Side-chain chemistry at a nanobody interface with a DUF6985 protein

A surface that mixes aromatic and aliphatic side chains with charged ones poses an awkward problem: a binder has to cover the greasy parts without stranding the charges away from water. The target here, a DUF6985 domain-containing protein from Olsenella, presented such a surface to a nanobody. All structures and outcomes below came from computation, and none from an assay.

Target sequence: MSSITREVWGRKLKLEVYPEGGKSQSDAQSLALERLCSAWDAVNKSASKLKEYCAKDGDGGDMENVFRYVTPRYLFLPKTQRKRTVALMCEYRFDPEHGIALVFENETLREIGLQDIIL

Starting nanobody: QVQLVESGGRLVQTGGSLRLSCAASGDLSRLDVAGWFRQAPGKEREFVAVISRTGSRTRYADSVAGRFTISRDNAKNTVALQMNSLKPEDTAIYYCAARRLVFSDPPEFYWGQGTQVTVSS

The two are predicted to dock like this:
Amino acid sequence: MSSITREVWGRKLKLEVYPEGGKSQSDAQSLALERLCSAWDAVNKSASKLKEYCAKDGDGGDMENVFRYVTPRYLFLPKTQRKRTVALMCEYRFDPEHGIALVFENETLREIGLQDIIL
Amino acid sequence: QVQLVESGGRLVQTGGSLRLSCAASGDLSRLDVAGWFRQAPGKEREFVAVISRTGSRTRYADSVAGRFTISRDNAKNTVALQMNSLKPEDTAIYYCAARRLVFSDPPEFYWGQGTQVTVSS
């Protein structure tokens, strides 16, 4: 089990890393993680899109502090063959059963949604 | 807790077809992604196919794309892998897997015990 420590939306967090398909990372999974870590601003810039996503579920309250609704837990590395893919997996106050996934492809936020957007 | 049990692995000739089935104890519809992985002797376990909870999204390894089809029946708590045009390189233990990534610390990953597929020349 590996982990990284990074600033996420203004807070320093330790994020465990879970590779799909076993305990060891493939070369492709390792490269995907390394590239996102080297361009970590992509994760911090995702806050605005995350707030937009969460606003559909909010009660009209202040959404400026995303941590009131979203708790990052870990990074998931799917087995991908074309694009470097890393998912930031989060608990979500308004959907505790399904949570939120932020999917980064080639160090760019592709999609925010439920875990089933990560294949 | 979910337990996964594979069935259908056997010896087949090159060019043949085989259907693997995976039965889940418990509610498979709770798990967001299900799939198949395989491991040949002396090699790392590798991805074969995955399918989303509703079946609307699938992904295949390049080595099996066009030959294998994954499907999922949540009402019957099953995942299936139809394997056509089998090659000796497909020889492996095939593992059913399912996951739920949110709500657990650590995330939930479930694996079956595996079923042997052997493709003869």
């Amino acid at each position: 089990m590996s982990s990284i420590t990074r600033e996420v939306w203004g807070r320093k967090l330790k994020l465990e890393v879970y590779p799909e398909g076993g305990k060891s990372q493939s070369d492709a999974q390792s490269l995907a993680l390394e590239r996102l870590c080297s361009a970590w601003d992509a994760v911090n810039k995702s806050a605005s899109k995350l707030k937009e996503y969460c606003a559909k579920d909010g009660d009209g309250g202040d959404m400026e502090n995303v941590f009131r609704y979203v708790t990052p837990r870990y990074l998931f590395l799917p087995k991908t063959q074309r694009k470097r893919t890393v998912a930031l997996m989060c608990e979500y106050r308004f959907d505790p059963e399904h949570g939120i996934a932020l999917v980064f492809e080639n160090e760019t936020l592709r999609e925010i949604g439920l875990q089933d957007i990560i294949l | 807790q979910v337990q996964l049990v594979e069935s259908g692995g056997r010896l087949v000739q090159t060019g043949g077809s085989l259907r693997l089935s995976c039965a889940a104890s418990g509610d498979l519809s709770r798990l967001d992604v299900a799939g198949w992985f395989r491991q040949a002797p002396g090699k790392e376990r590798e991805f074969v196919a995955v399918i989303s909870r509703t079946g609307s999204r699938t992904r295949y390894a390049d080595s099996v794309a066009g030959r294998f089809t994954i499907s999922r029946d949540n009402a019957k708590n099953t995942v299936a892998l139809q394997m056509n045009s089998l090659k000796p390189e497909d020889t492996a233990i095939y593992y059913c897997a399912a996951r739920r990534l949110v709500f657990s610390d650590p995330p939930e990953f479930y694996w079956g015990q595996g079923t042997q597929v052997t493709v003869s020349s």

Residues were numbered sequentially along each chain, without an antibody numbering scheme.

The first mutant had tryptophan in place of Arg57, a CDR2 residue that formed a salt bridge with the target's Glu111 and lay against its Ile117 and Leu119. As a result of this mutation, predicted affinity decreased. No reliable complex emerged, but an uncharged indole presumably could not replace the ion pair. Arg57 stayed.

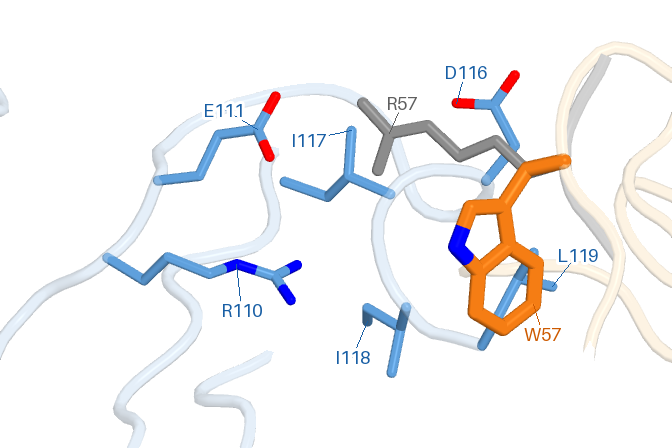
Tryptophan (orange) in place of Arg57 (gray), overlaid on the earlier pose, with target residues including Glu111, Ile117 and Leu119 in blue. The close-ups each come from a single predicted structure, whose polar contacts are dashed; only those that persist from model to model count as bonds in the text.

The next mutant combined serine in place of Asp32 in CDR1 with phenylalanine in place of Arg99 and glycine in place of Phe103 in CDR3. Asp32 had hydrogen-bonded to target Gln115, Arg99 had engaged target Glu20, Phe76 and the Ile118 backbone, and Phe103 had covered target Pro96, Glu97 and His98. With these mutations in place, the target was predicted to be engaged better, and this became the best design so far. Ser32 kept the hydrogen bond, Phe99 rested on Glu20, and Gly103 made little contact. The binder's Arg59 took over the salt bridge to Glu20 and bonded to the backbone of target Lys79. No single mutation could be credited.

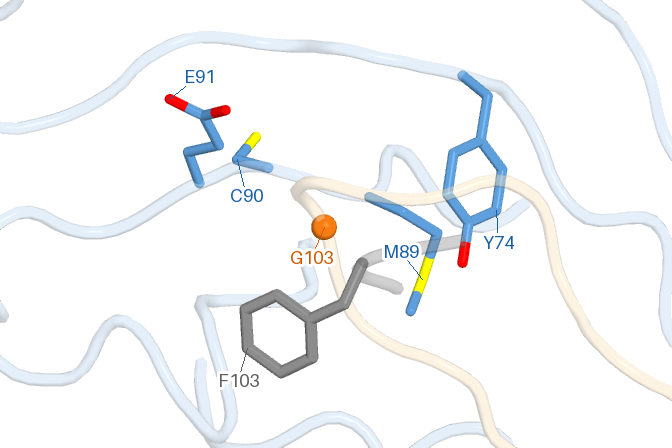
Glycine in place of Phe103, with the old binder overlaid on the new pose, near target Tyr74, Met89, Cys90 and Glu91.

Threonine was then put in place of Leu101, a CDR3 residue that touched target Phe76 and made a backbone hydrogen bond to target Gln115. In its presence, modelled binding appeared greatly diminished. Thr101 touched target Ile118 instead, and the binder's Ser32 lost its hold on Gln115. The shorter, more polar side chain probably fitted this hydrophobic patch poorly.

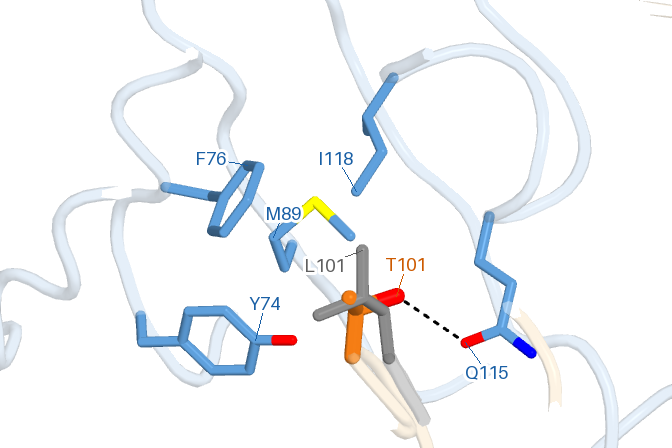
Threonine in place of Leu101, near target Phe76, Gln115 and Ile118.

Another mutant carried serine in place of Leu101, alanine in place of Ser104 and tryptophan in place of Pro107, all in CDR3. On the target, the leucine had contacted Phe76, the serine Glu91, and the proline Tyr18 and Tyr74. As a result of these mutations, predicted affinity fell sharply, and the binder could not be placed reliably. Losing the leucine may have sufficed, though its effect was not isolated here.

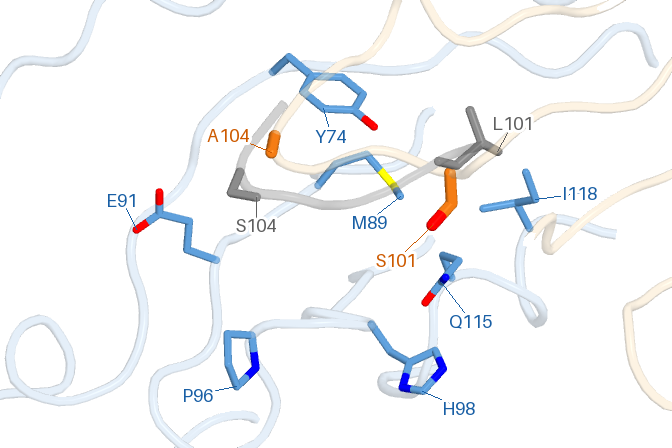
Serine in place of Leu101 and alanine in place of Ser104, overlaid on the earlier pose near target Tyr74, Met89 and Glu91.

Next came valine in place of Asp105, a CDR3 residue that only grazed target Tyr74. With valine in place, predicted engagement matched that of the best design so far. Val105 reached target Tyr18, Arg73 and Tyr74, and the binder's Pro106 met Tyr18, but its Ser32 lost the hydrogen bond to target Gln115. Gains and losses may have cancelled, and Asp105 was retained.

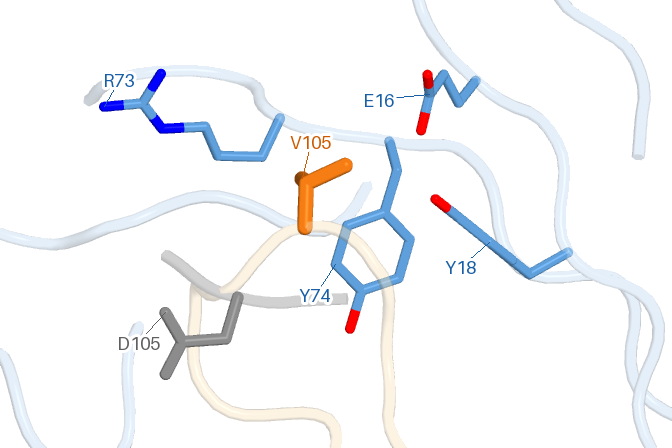
Valine in place of Asp105, near target Tyr18, Arg73 and Tyr74.

Histidine was tried in place of Leu101, the residue lying against target Phe76. In its presence, computed binding appeared much weaker, with no dependable structure. A flat, polar ring was probably a poor substitute for a branched hydrocarbon.

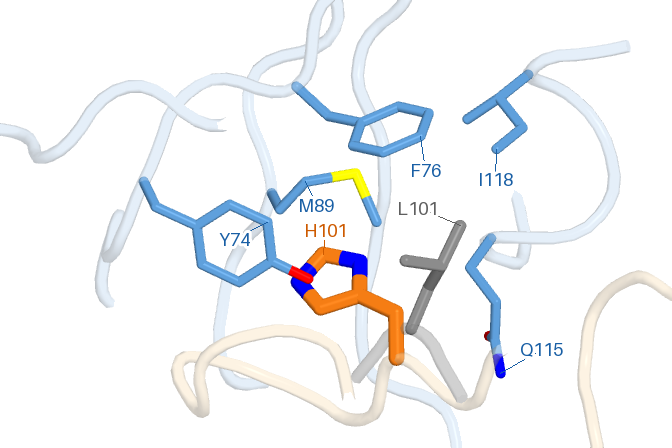
Histidine in place of Leu101, overlaid on the earlier pose near target Tyr74, Phe76 and Met89.

Tryptophan went in place of Asp105, at the fringe of target Tyr74. After this mutation, predicted affinity held, and the design was left unchanged. The indole found no lasting contact, suggesting that this position lay mostly in solvent and could accept very different side chains.

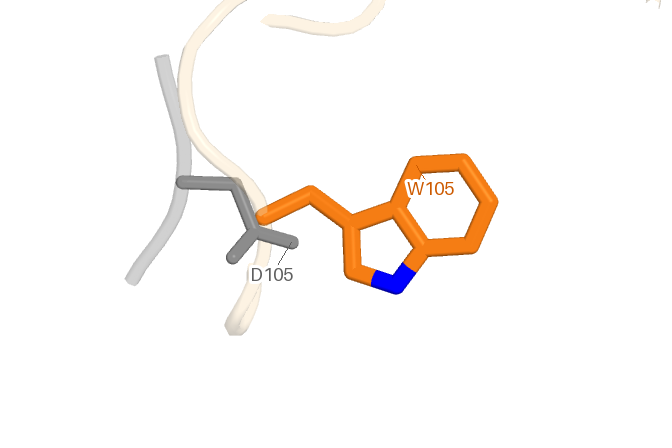
Tryptophan in place of Asp105, with no target residue near enough to draw.

In CDR2, tyrosine was put in place of Arg59, which paired with target Glu20, bonded to the target's Lys79 backbone and touched its Thr80. With tyrosine in place, modelled engagement was far worse than for the best design so far. No trustworthy complex was obtained, but removing a positive charge near Glu20 was a plausible cause.

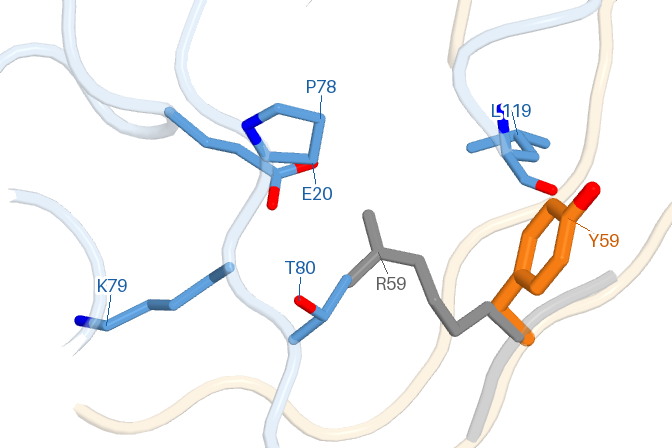
Tyrosine in place of Arg59, overlaid on the earlier pose near target Glu20, Lys79 and Thr80.

A mutant spanning all three CDRs had isoleucine in place of Val33, tryptophan in place of Arg59 and tyrosine in place of Phe109. On the target, the valine had touched Leu119, the arginine had paired with Glu20, and the phenylalanine had covered Gly21, Gly22 and Phe76. In the presence of these mutations, predicted binding appeared greatly diminished, and the contacts were uncertain. This fitted an intolerance of rings at binder position 59, although either other mutation could have contributed.

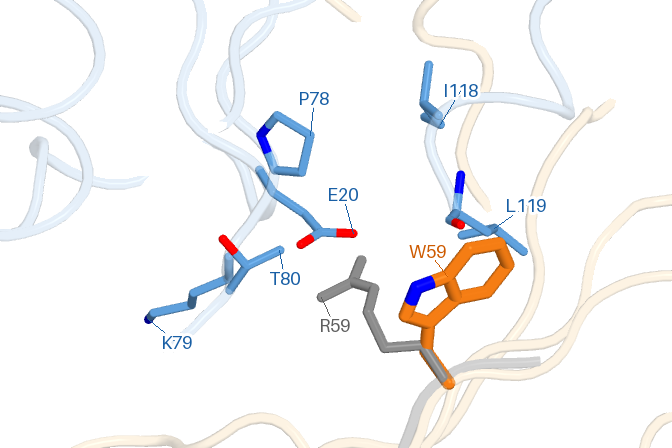
Tryptophan in place of Arg59, overlaid on the earlier pose near target Glu20, Lys79 and Leu119.

Lysine in place of Ser32, threonine in place of Phe99 and leucine in place of Gly103 came together. The old residues had, respectively, bonded to target Gln115, leaned on target Glu20 and skimmed the area around target Glu91. As a result of the three mutations, computed affinity dropped steeply. With no credible complex to inspect, the cause remained unassigned.

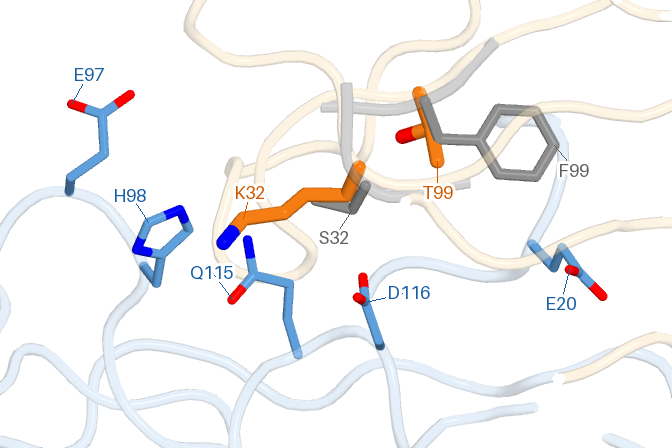
Lysine in place of Ser32 and threonine in place of Phe99, overlaid on the earlier pose near target Glu20 and Gln115.

Arginine was then put in place of Ser104, which rested on target Glu91. With arginine in place, the target was predicted to be engaged better, and this mutant became the best design so far. Arg104 kept the Glu91 contact and added a salt bridge to target Glu97. Its length and positive charge likely suited this acidic patch.

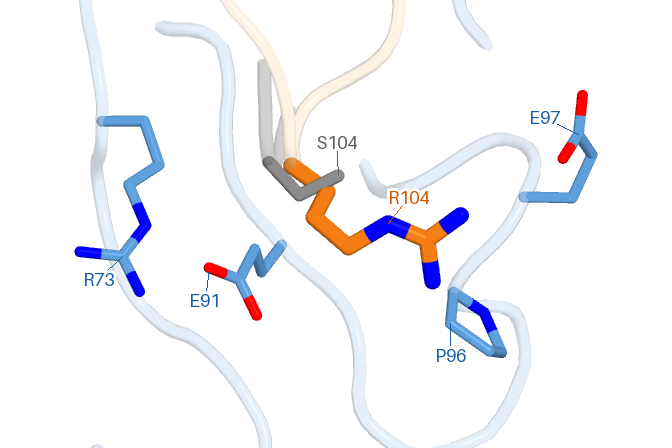
Arginine in place of Ser104, near target Arg73, Glu91 and Glu97.

On that background, lysine went in place of Leu101, which now touched target Phe76 and Ile118. In its presence, modelled binding appeared severely diminished. The binder had no convincing placement, but burying a charge among hydrophobic residues would probably have been costly.

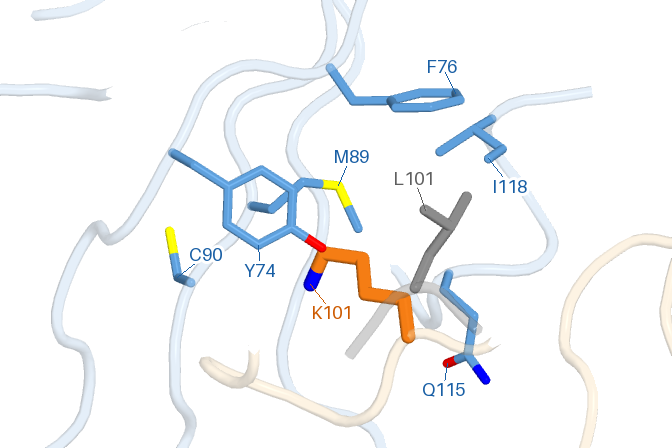
Lysine in place of Leu101, overlaid on the earlier pose near target Phe76, Met89 and Ile118.

Lysine was also tried in place of Arg59, still the partner of the target's Glu20 and Lys79 backbone. Following this mutation, predicted affinity held. Yet Lys59 made neither bond and merely brushed target Gln81. A flexible, positive side chain may therefore have mattered more than those particular bonds. Arg59 was carried forward.

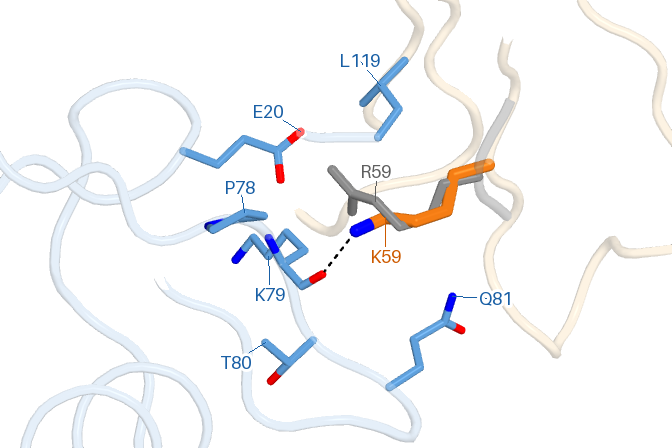
Lysine in place of Arg59, near target Glu20, Lys79 and Gln81.

In CDR3, histidine went in place of Val102, whose backbone hydrogen-bonded to target Tyr74. With histidine in place, computed engagement was about as good as for the best design so far. The bond survived, as a main-chain interaction often can, which probably explained the tolerance. New contacts from binder Leu101 to target Gln115 and binder Pro106 to target Tyr18 brought no evident benefit, and Val102 stayed.

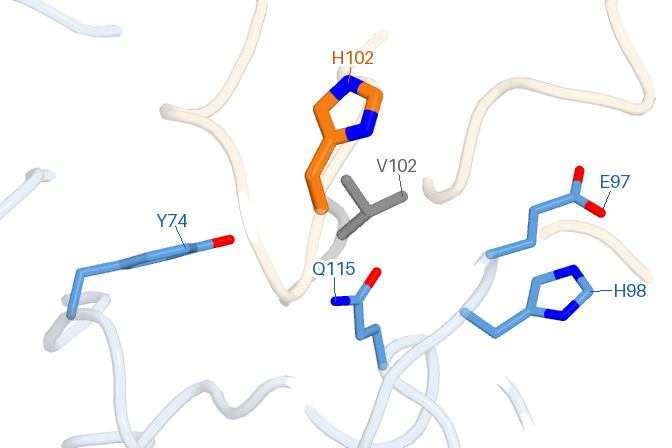
Histidine in place of Val102, near target Tyr74, His98 and Gln115.

Tyrosine was put in place of Gly103, which had only glancing contact around target Cys90, Glu91 and His98. In its presence, predicted binding appeared diminished, so glycine remained. The ring did settle against those three residues and target Gly99, so the contacts did not explain the loss. The loop may have needed glycine's small size or backbone freedom.

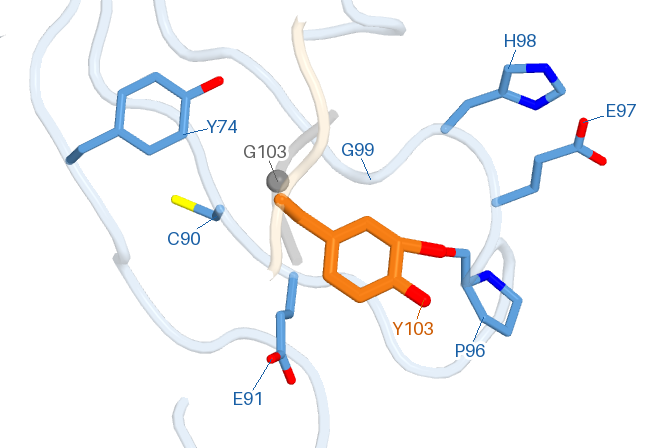
Tyrosine in place of Gly103, near target Cys90, Glu91, His98 and Gly99.

Aspartate in place of Ser32, which lay against target Gln115, restored the starting residue there. As a result of this mutation, predicted affinity increased, and it was kept. Asp32 still touched Gln115, and the differences lay elsewhere: binder Arg53 paired with target Glu97, binder Phe37 met target Glu20, binder Arg45 approached the like-charged target Lys23, and binder Val102 lost its bond to target Tyr74. The benefit may thus have come indirectly, through a shift in how the nanobody sat.

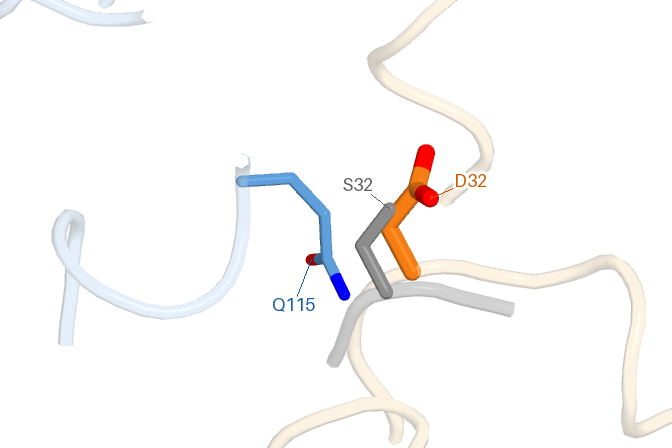
Aspartate in place of Ser32, beside target Gln115.

That mutant was the best overall, with a confidently modelled interface and far better predicted binding than the start. It differed from the start by phenylalanine in place of Arg99, glycine in place of Phe103 and arginine in place of Ser104.

Final nanobody: QVQLVESGGRLVQTGGSLRLSCAASGDLSRLDVAGWFRQAPGKEREFVAVISRTGSRTRYADSVAGRFTISRDNAKNTVALQMNSLKPEDTAIYYCAAFRLVGRDPPEFYWGQGTQVTVSS

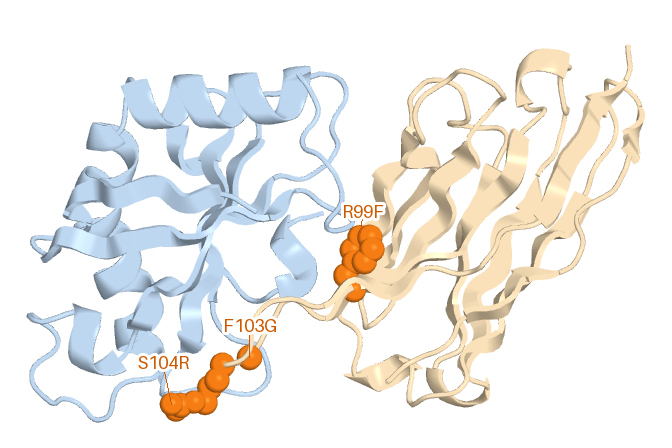
The whole final complex, with the target pale blue, the binder pale orange and side chains that differ from the start as orange spheres.

Taken together, the predictions favored leucine at binder position 101 against target Phe76, arginine at 57 beside target Glu111, and arginine or lysine at 59. They also favored aspartate at 32 and arginine at 104 near the target's acidic Glu91 and Glu97, although binder Arg53 held the Glu97 salt bridge in the final model. The binder's Val33, Phe99, Pro107 and Phe109 supplied nonpolar contacts but were never varied alone, while positions 102 and 105 tolerated the replacements tried. The choices to avoid, by these predictions, were polar or charged side chains at 101, aromatic rings in place of the positive residues at 57 and 59, and probably bulk at 103, even where it added contacts.